Refining a minibinder against a histone-like protein from Micrococcales

A methionine on one of the target's helices offers a flexible, greasy side chain for a binder to settle against. Around it lie a glycine-rich stretch of strand and loop, an alanine-rich loop and a long helix bearing arginines. The target is a histone-like protein from Micrococcales, possibly just one domain of it, and the binder has 76 residues.

Target sequence: MHAMAGLPLRHLCGYALGSRDRTGLLWRERTRVNKADLVDALEHRIGGKKAAADAIEAVFDVIIREVAAGGKVGITGFGTFERVDRAARTGRNPRTGESVRIESTAVPKFRPGTAFKMYVAEPETLPKSGPAAARAAAGTAAEVRSRAEATIRANKAKRKAGKNA

Starting binder: SSDEVVAIVALVLEKYDLSAEELIEFLRGLLEENPDVSKEAKVEIAILVEAKYMESDESKKVNDGMDALFAEFSKN

Every structure and outcome here comes from computation, with nothing measured in the laboratory. Each round makes replacements in the parent, the best binder so far, and is compared with it.

Round 1. K39W and F70S are made together. K39, on binder helix 3, forms salt bridges with target E122 and E124, while F70, on helix 4, rests on target T114 and the methionine, M118. The variant scores below the parent and has no reliable pose. Losing either the charge pairs or the aromatic cover could be responsible.

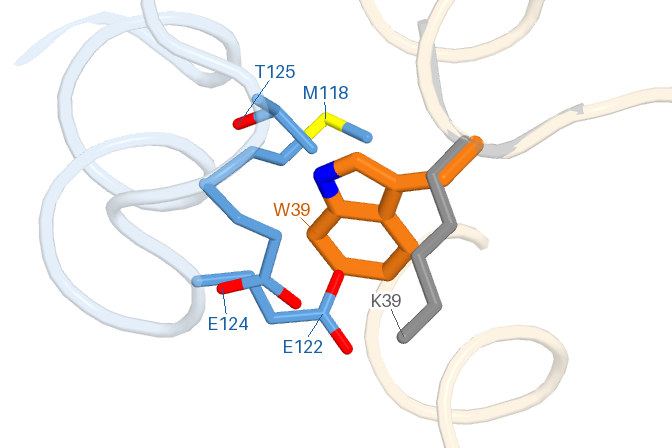
K39W, laid onto the parent's pose, near target M118, E122, E124 and T125, with the old side chain gray, the new one orange and target residues blue. In every panel, a dashed line is a polar contact in that particular model; some don't hold up in repeat predictions, and the text doesn't count them.

Round 2. This round pairs E14T with E50N. E14, on helix 1, has a salt bridge to target R145, and E50, on helix 3, hydrogen-bonds to the backbone of target G77. The modelled interaction gets weaker. No dependable pose emerges, so it is only a guess that the shorter side chains fall short of their partners.

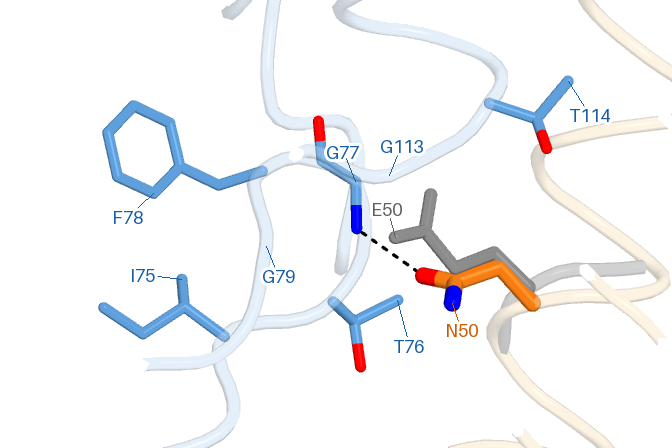
E50N beside target I75 through G79, G113 and T114.

Round 3. L11D alters a helix 1 leucine that grazes target A148, E149 and I152, and V43L alters a helix 3 valine nestled against target M118, Y119 and T125. The pair is predicted to weaken binding, and the binder's placement becomes uncertain. Aspartate may be repelled by E149, or leucine may fit the valine's niche poorly.

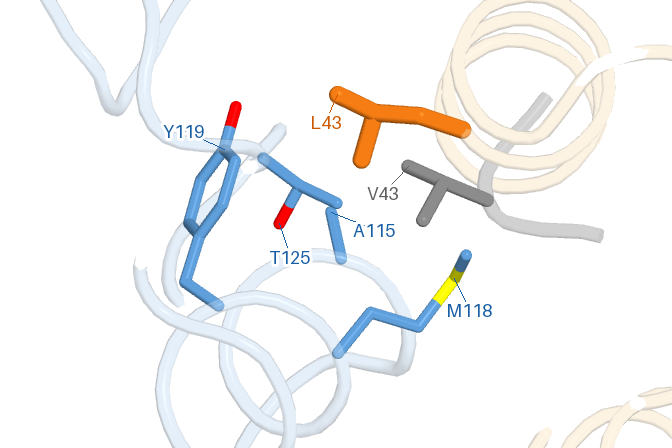
V43L with target A115, M118, Y119 and T125.

Round 4. K42L replaces a helix 3 lysine that only brushes target M118. The prediction is essentially unchanged, and the parent stays. Leucine does pack against the methionine, a natural nonpolar match, but that brings no clear gain here.

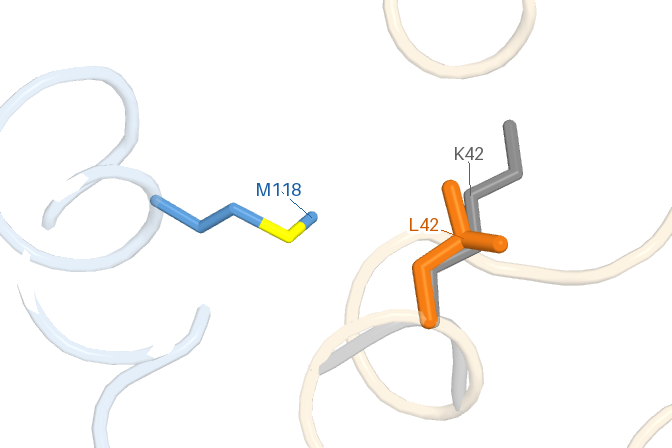
K42L beside target M118, with the old binder laid onto the new pose.

Round 5. A7E comes with V43I. A7, on helix 1, lies against target A148 and T151, and V43 sits by target M118 and Y119. This variant falls far behind in the prediction, with no trustworthy pose. Both replacements add bulk at close contacts, so crowding is plausible at either.

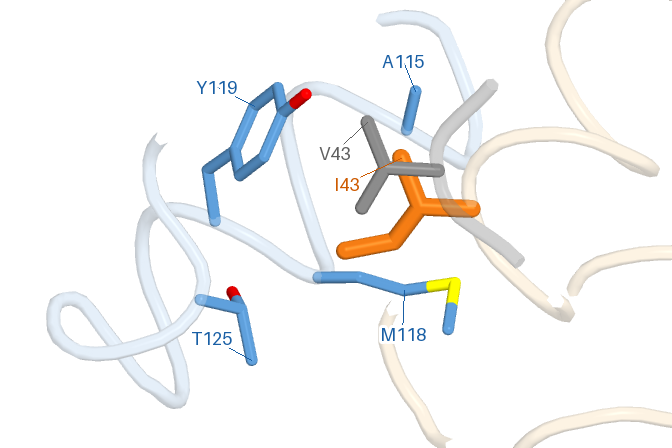
V43I among target A115, M118, Y119 and T125.

Round 6. N63Q and M66Q both fall on helix 4, where N63 skims target T114 and M66 packs against it. The modelled interaction gets stronger, and the variant becomes the parent. Q63 hydrogen-bonds to target R111 and the backbone of P112, and lies against G113. Q66 keeps only a light touch on T114, and binder D67 stops packing on target K117. Glutamine's extra reach at 63 is the likely benefit, though neither replacement is tested alone.

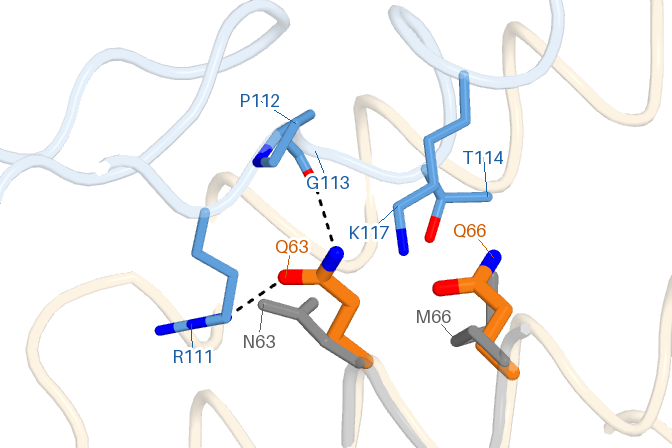
N63Q and M66Q near target R111, P112, G113, T114 and K117, with the old binder laid onto the new pose.

Round 7. K15F removes a helix 1 positive charge close to target R145, and K39R changes the lysine paired with target E122. The variant comes out about level, so neither is kept. F15 finds no lasting contact. R39 preserves the salt bridge and adds hydrogen bonds to target T125 and the M118 backbone. Binder A46 and E50 lose packing on target A115 and T76, respectively, which may offset those gains.

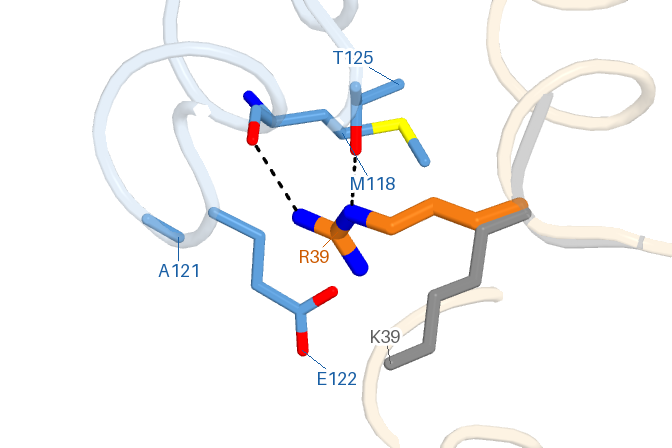
K39R with target M118, A121, E122 and T125, the old binder laid onto the new pose.

Round 8. V43Q alone changes the valine that contacts target M118 and Y119. It scores far below the parent, and the binder cannot be placed with confidence. Leucine and isoleucine here also appeared in losing variants, albeit with other replacements, which suggests that this niche prefers a side chain that is small as well as nonpolar.

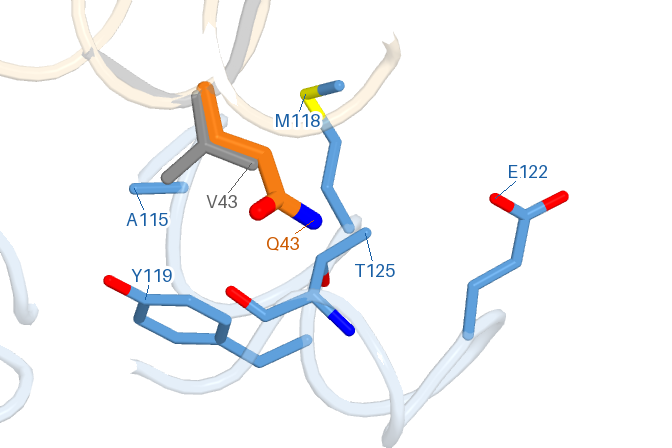
V43Q, laid onto the parent's pose, near target A115, M118, Y119, E122 and T125.

Round 9. S1N changes the binder's first residue, which has no stable target contact, and K42L again replaces the lysine at the edge of target M118. Together they are predicted to strengthen binding, and both are carried forward. N1 hydrogen-bonds to target N155, and L42 packs on M118. Binder E4 gains packing on target N155 and a salt bridge to R159, while binder A7 gains target T151. K42L alone was neutral in an earlier parent, so better seating of helix 1 may be the difference, but S1N is not isolated.

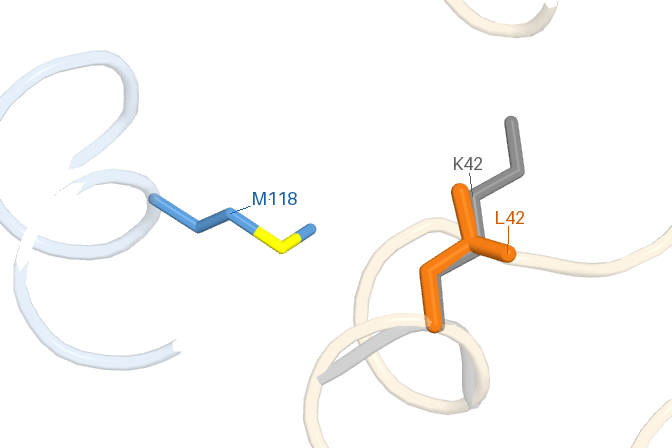
K42L against target M118, with the old binder laid onto the new pose.

Round 10. A10V enlarges a helix 1 alanine just within reach of target V144, and Q63D replaces the glutamine bonded to target R111 and P112. The variant comes out behind in the prediction. V10 meets target A148, binder L11 gains target E149, and binder E14 slips off target A141. D63 makes a salt bridge with R111 but loses the backbone bond to P112. Like the original asparagine, it may be too short, although the valine could share the blame.

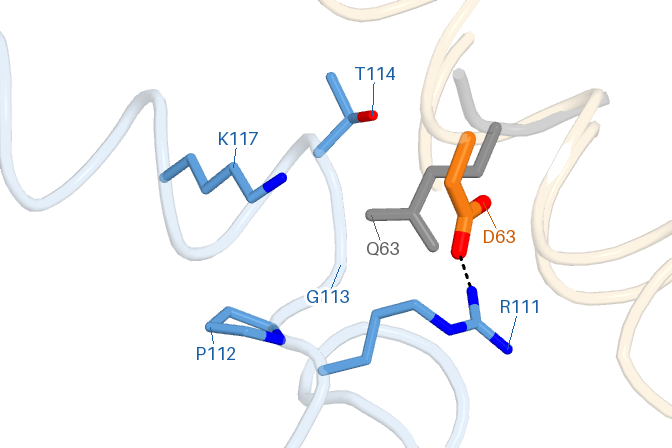
Q63D near target R111, P112, G113, T114 and K117.

Round 11. E14L replaces the glutamate that touches target A141 and pairs with R145. The variant scores above the parent and takes its place. L14 packs on target A141, V144 and R145. Binder L11 also gains target E149, and binder V43 gains target A115 and R135. This patch, probably including the arginine's hydrocarbon stem, seems to reward nonpolar cover more than a salt bridge. The threonine of round 2 would have offered less of that cover.

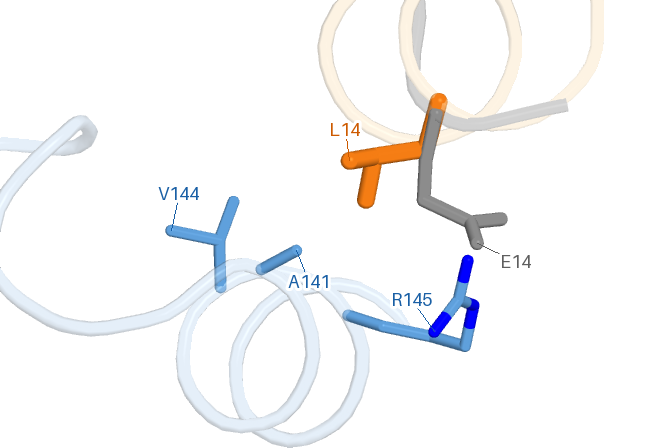
E14L with target A141, V144 and R145.

Round 12. A7V changes the alanine against target A148, T151 and I152, while F70L changes the ring on target T114 and M118. The modelled interaction gets much weaker. V7 trades I152 for target R147, L70 retains only M118, and binder V43 and E44 both stop packing on target R135. Valine may push helix 1 out of place, or leucine may cover too little surface.

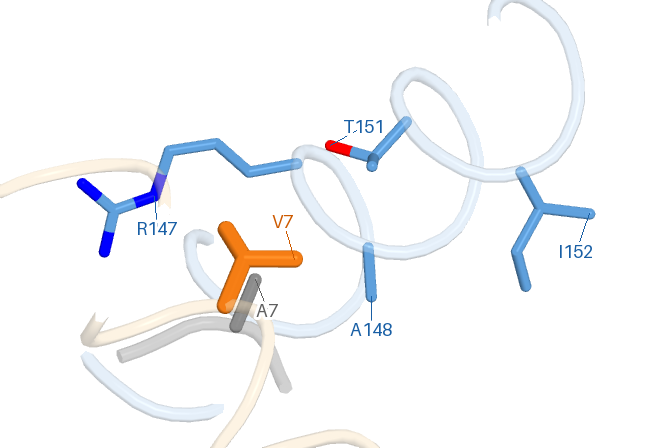
A7V near target R147, A148, T151 and I152.

Round 13. A7G trims the same alanine, and E44W replaces a helix 3 glutamate that forms a salt bridge with target R135 and a hydrogen bond to the A136 backbone. A large weakening of binding is predicted. G7 merely grazes target V144, W44 holds no contact, and binder E4 and L11 lose contacts with the target's long helix. Alanine's methyl may be just the size needed, but the loss of E44's polar bonds could matter as much.

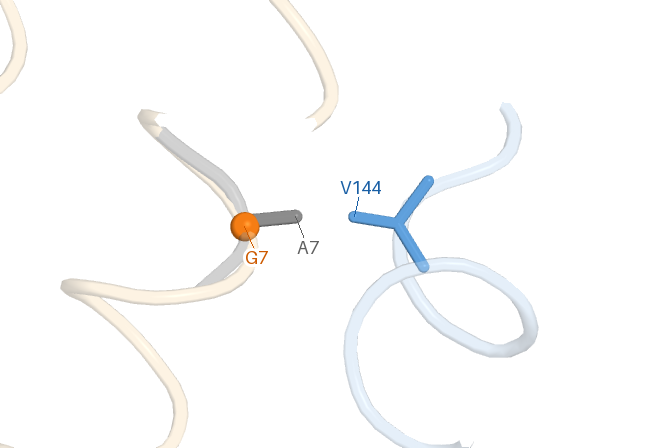
A7G near target V144, with the old binder laid onto the new pose.

Round 14. M54F changes a helix 3 methionine lying on target G74 and I75. D67E lengthens a helix 4 aspartate bonded to target T114 and K117. The result scores below the parent. E67 keeps both bonds and adds packing, whereas F54 shifts to target V73 and G74. Binder V43, A46 and I47 each lose a contact, hinting that the added bulk displaces helix 3.

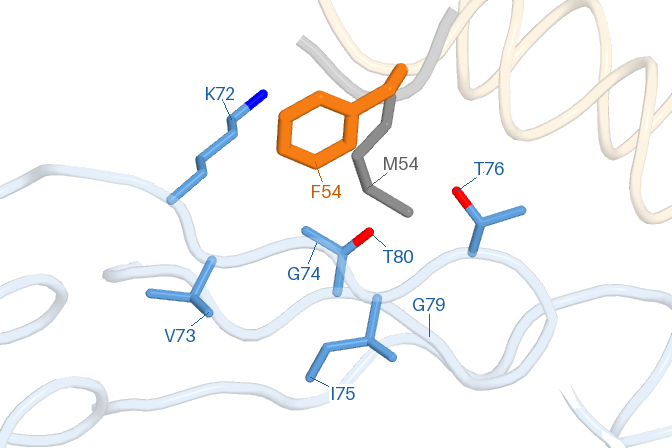
M54F beside target K72 through T76, G79 and T80.

Round 15. E44V and I47M both sit on helix 3. E44 binds target R135 and A136, and I47 packs on target A115, A133 and R135. The variant finishes far behind in the prediction, without a credible pose. Valine cannot make the glutamate's polar bonds, and flexible methionine may fill the isoleucine's space less well, but the two effects cannot be separated.

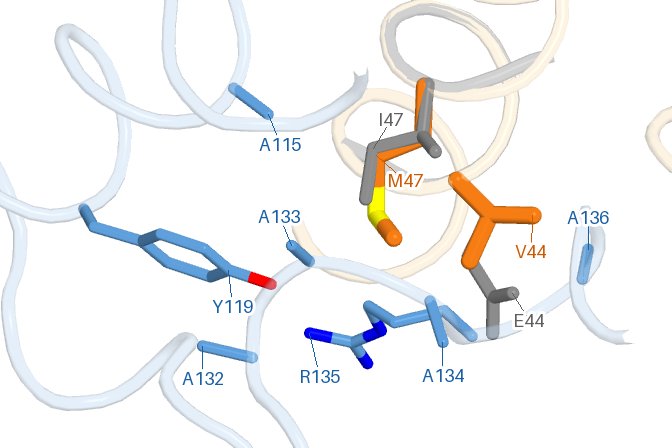
I47M and E44V, laid onto the parent's pose, near target A115, Y119 and A132 through A136.

The best design is the parent from round 11, carrying S1N, E14L, K42L, N63Q and M66Q. It scores far above the start, with a confidently predicted interface. In that model Q66 hydrogen-bonds to target T114, while the bond from N1 is no longer seen.

Final binder: NSDEVVAIVALVLLKYDLSAEELIEFLRGLLEENPDVSKEALVEIAILVEAKYMESDESKKVQDGQDALFAEFSKN

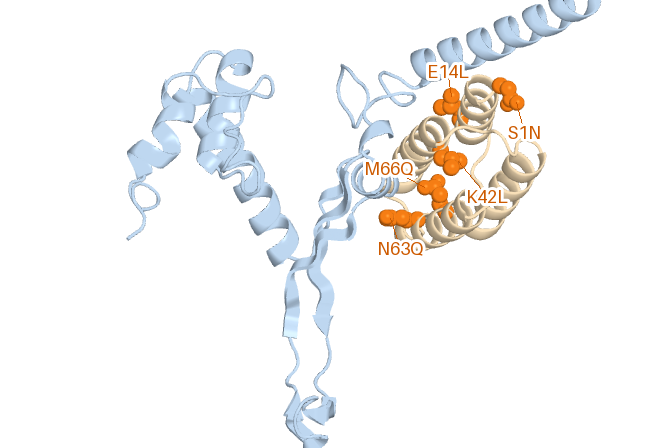
The final complex, with the target pale blue, the binder pale orange and side chains that differ from the start as orange spheres.

The predictions favor nonpolar cover around target A115, M118 and Y119, supplied by binder L42, V43, A46, I47 and F70, with compact valine at 43. Along the target's long helix, they favor leucine at binder 14 and appear to prefer alanine at 7 and leucine at 11. The favored polar contacts join binder Q63 to target R111 and P112, D67 to target T114 and K117, E50 to the target G77 backbone, and K39, E44 and E4 to target E122, R135 and R159, respectively.

They disfavor glutamine at binder 43 most clearly. On the less certain evidence of paired replacements, they also argue against other larger residues there, resizing A7, shrinking F70, shortening Q63, removing the acid at 44 and adding bulk at 54 or 67.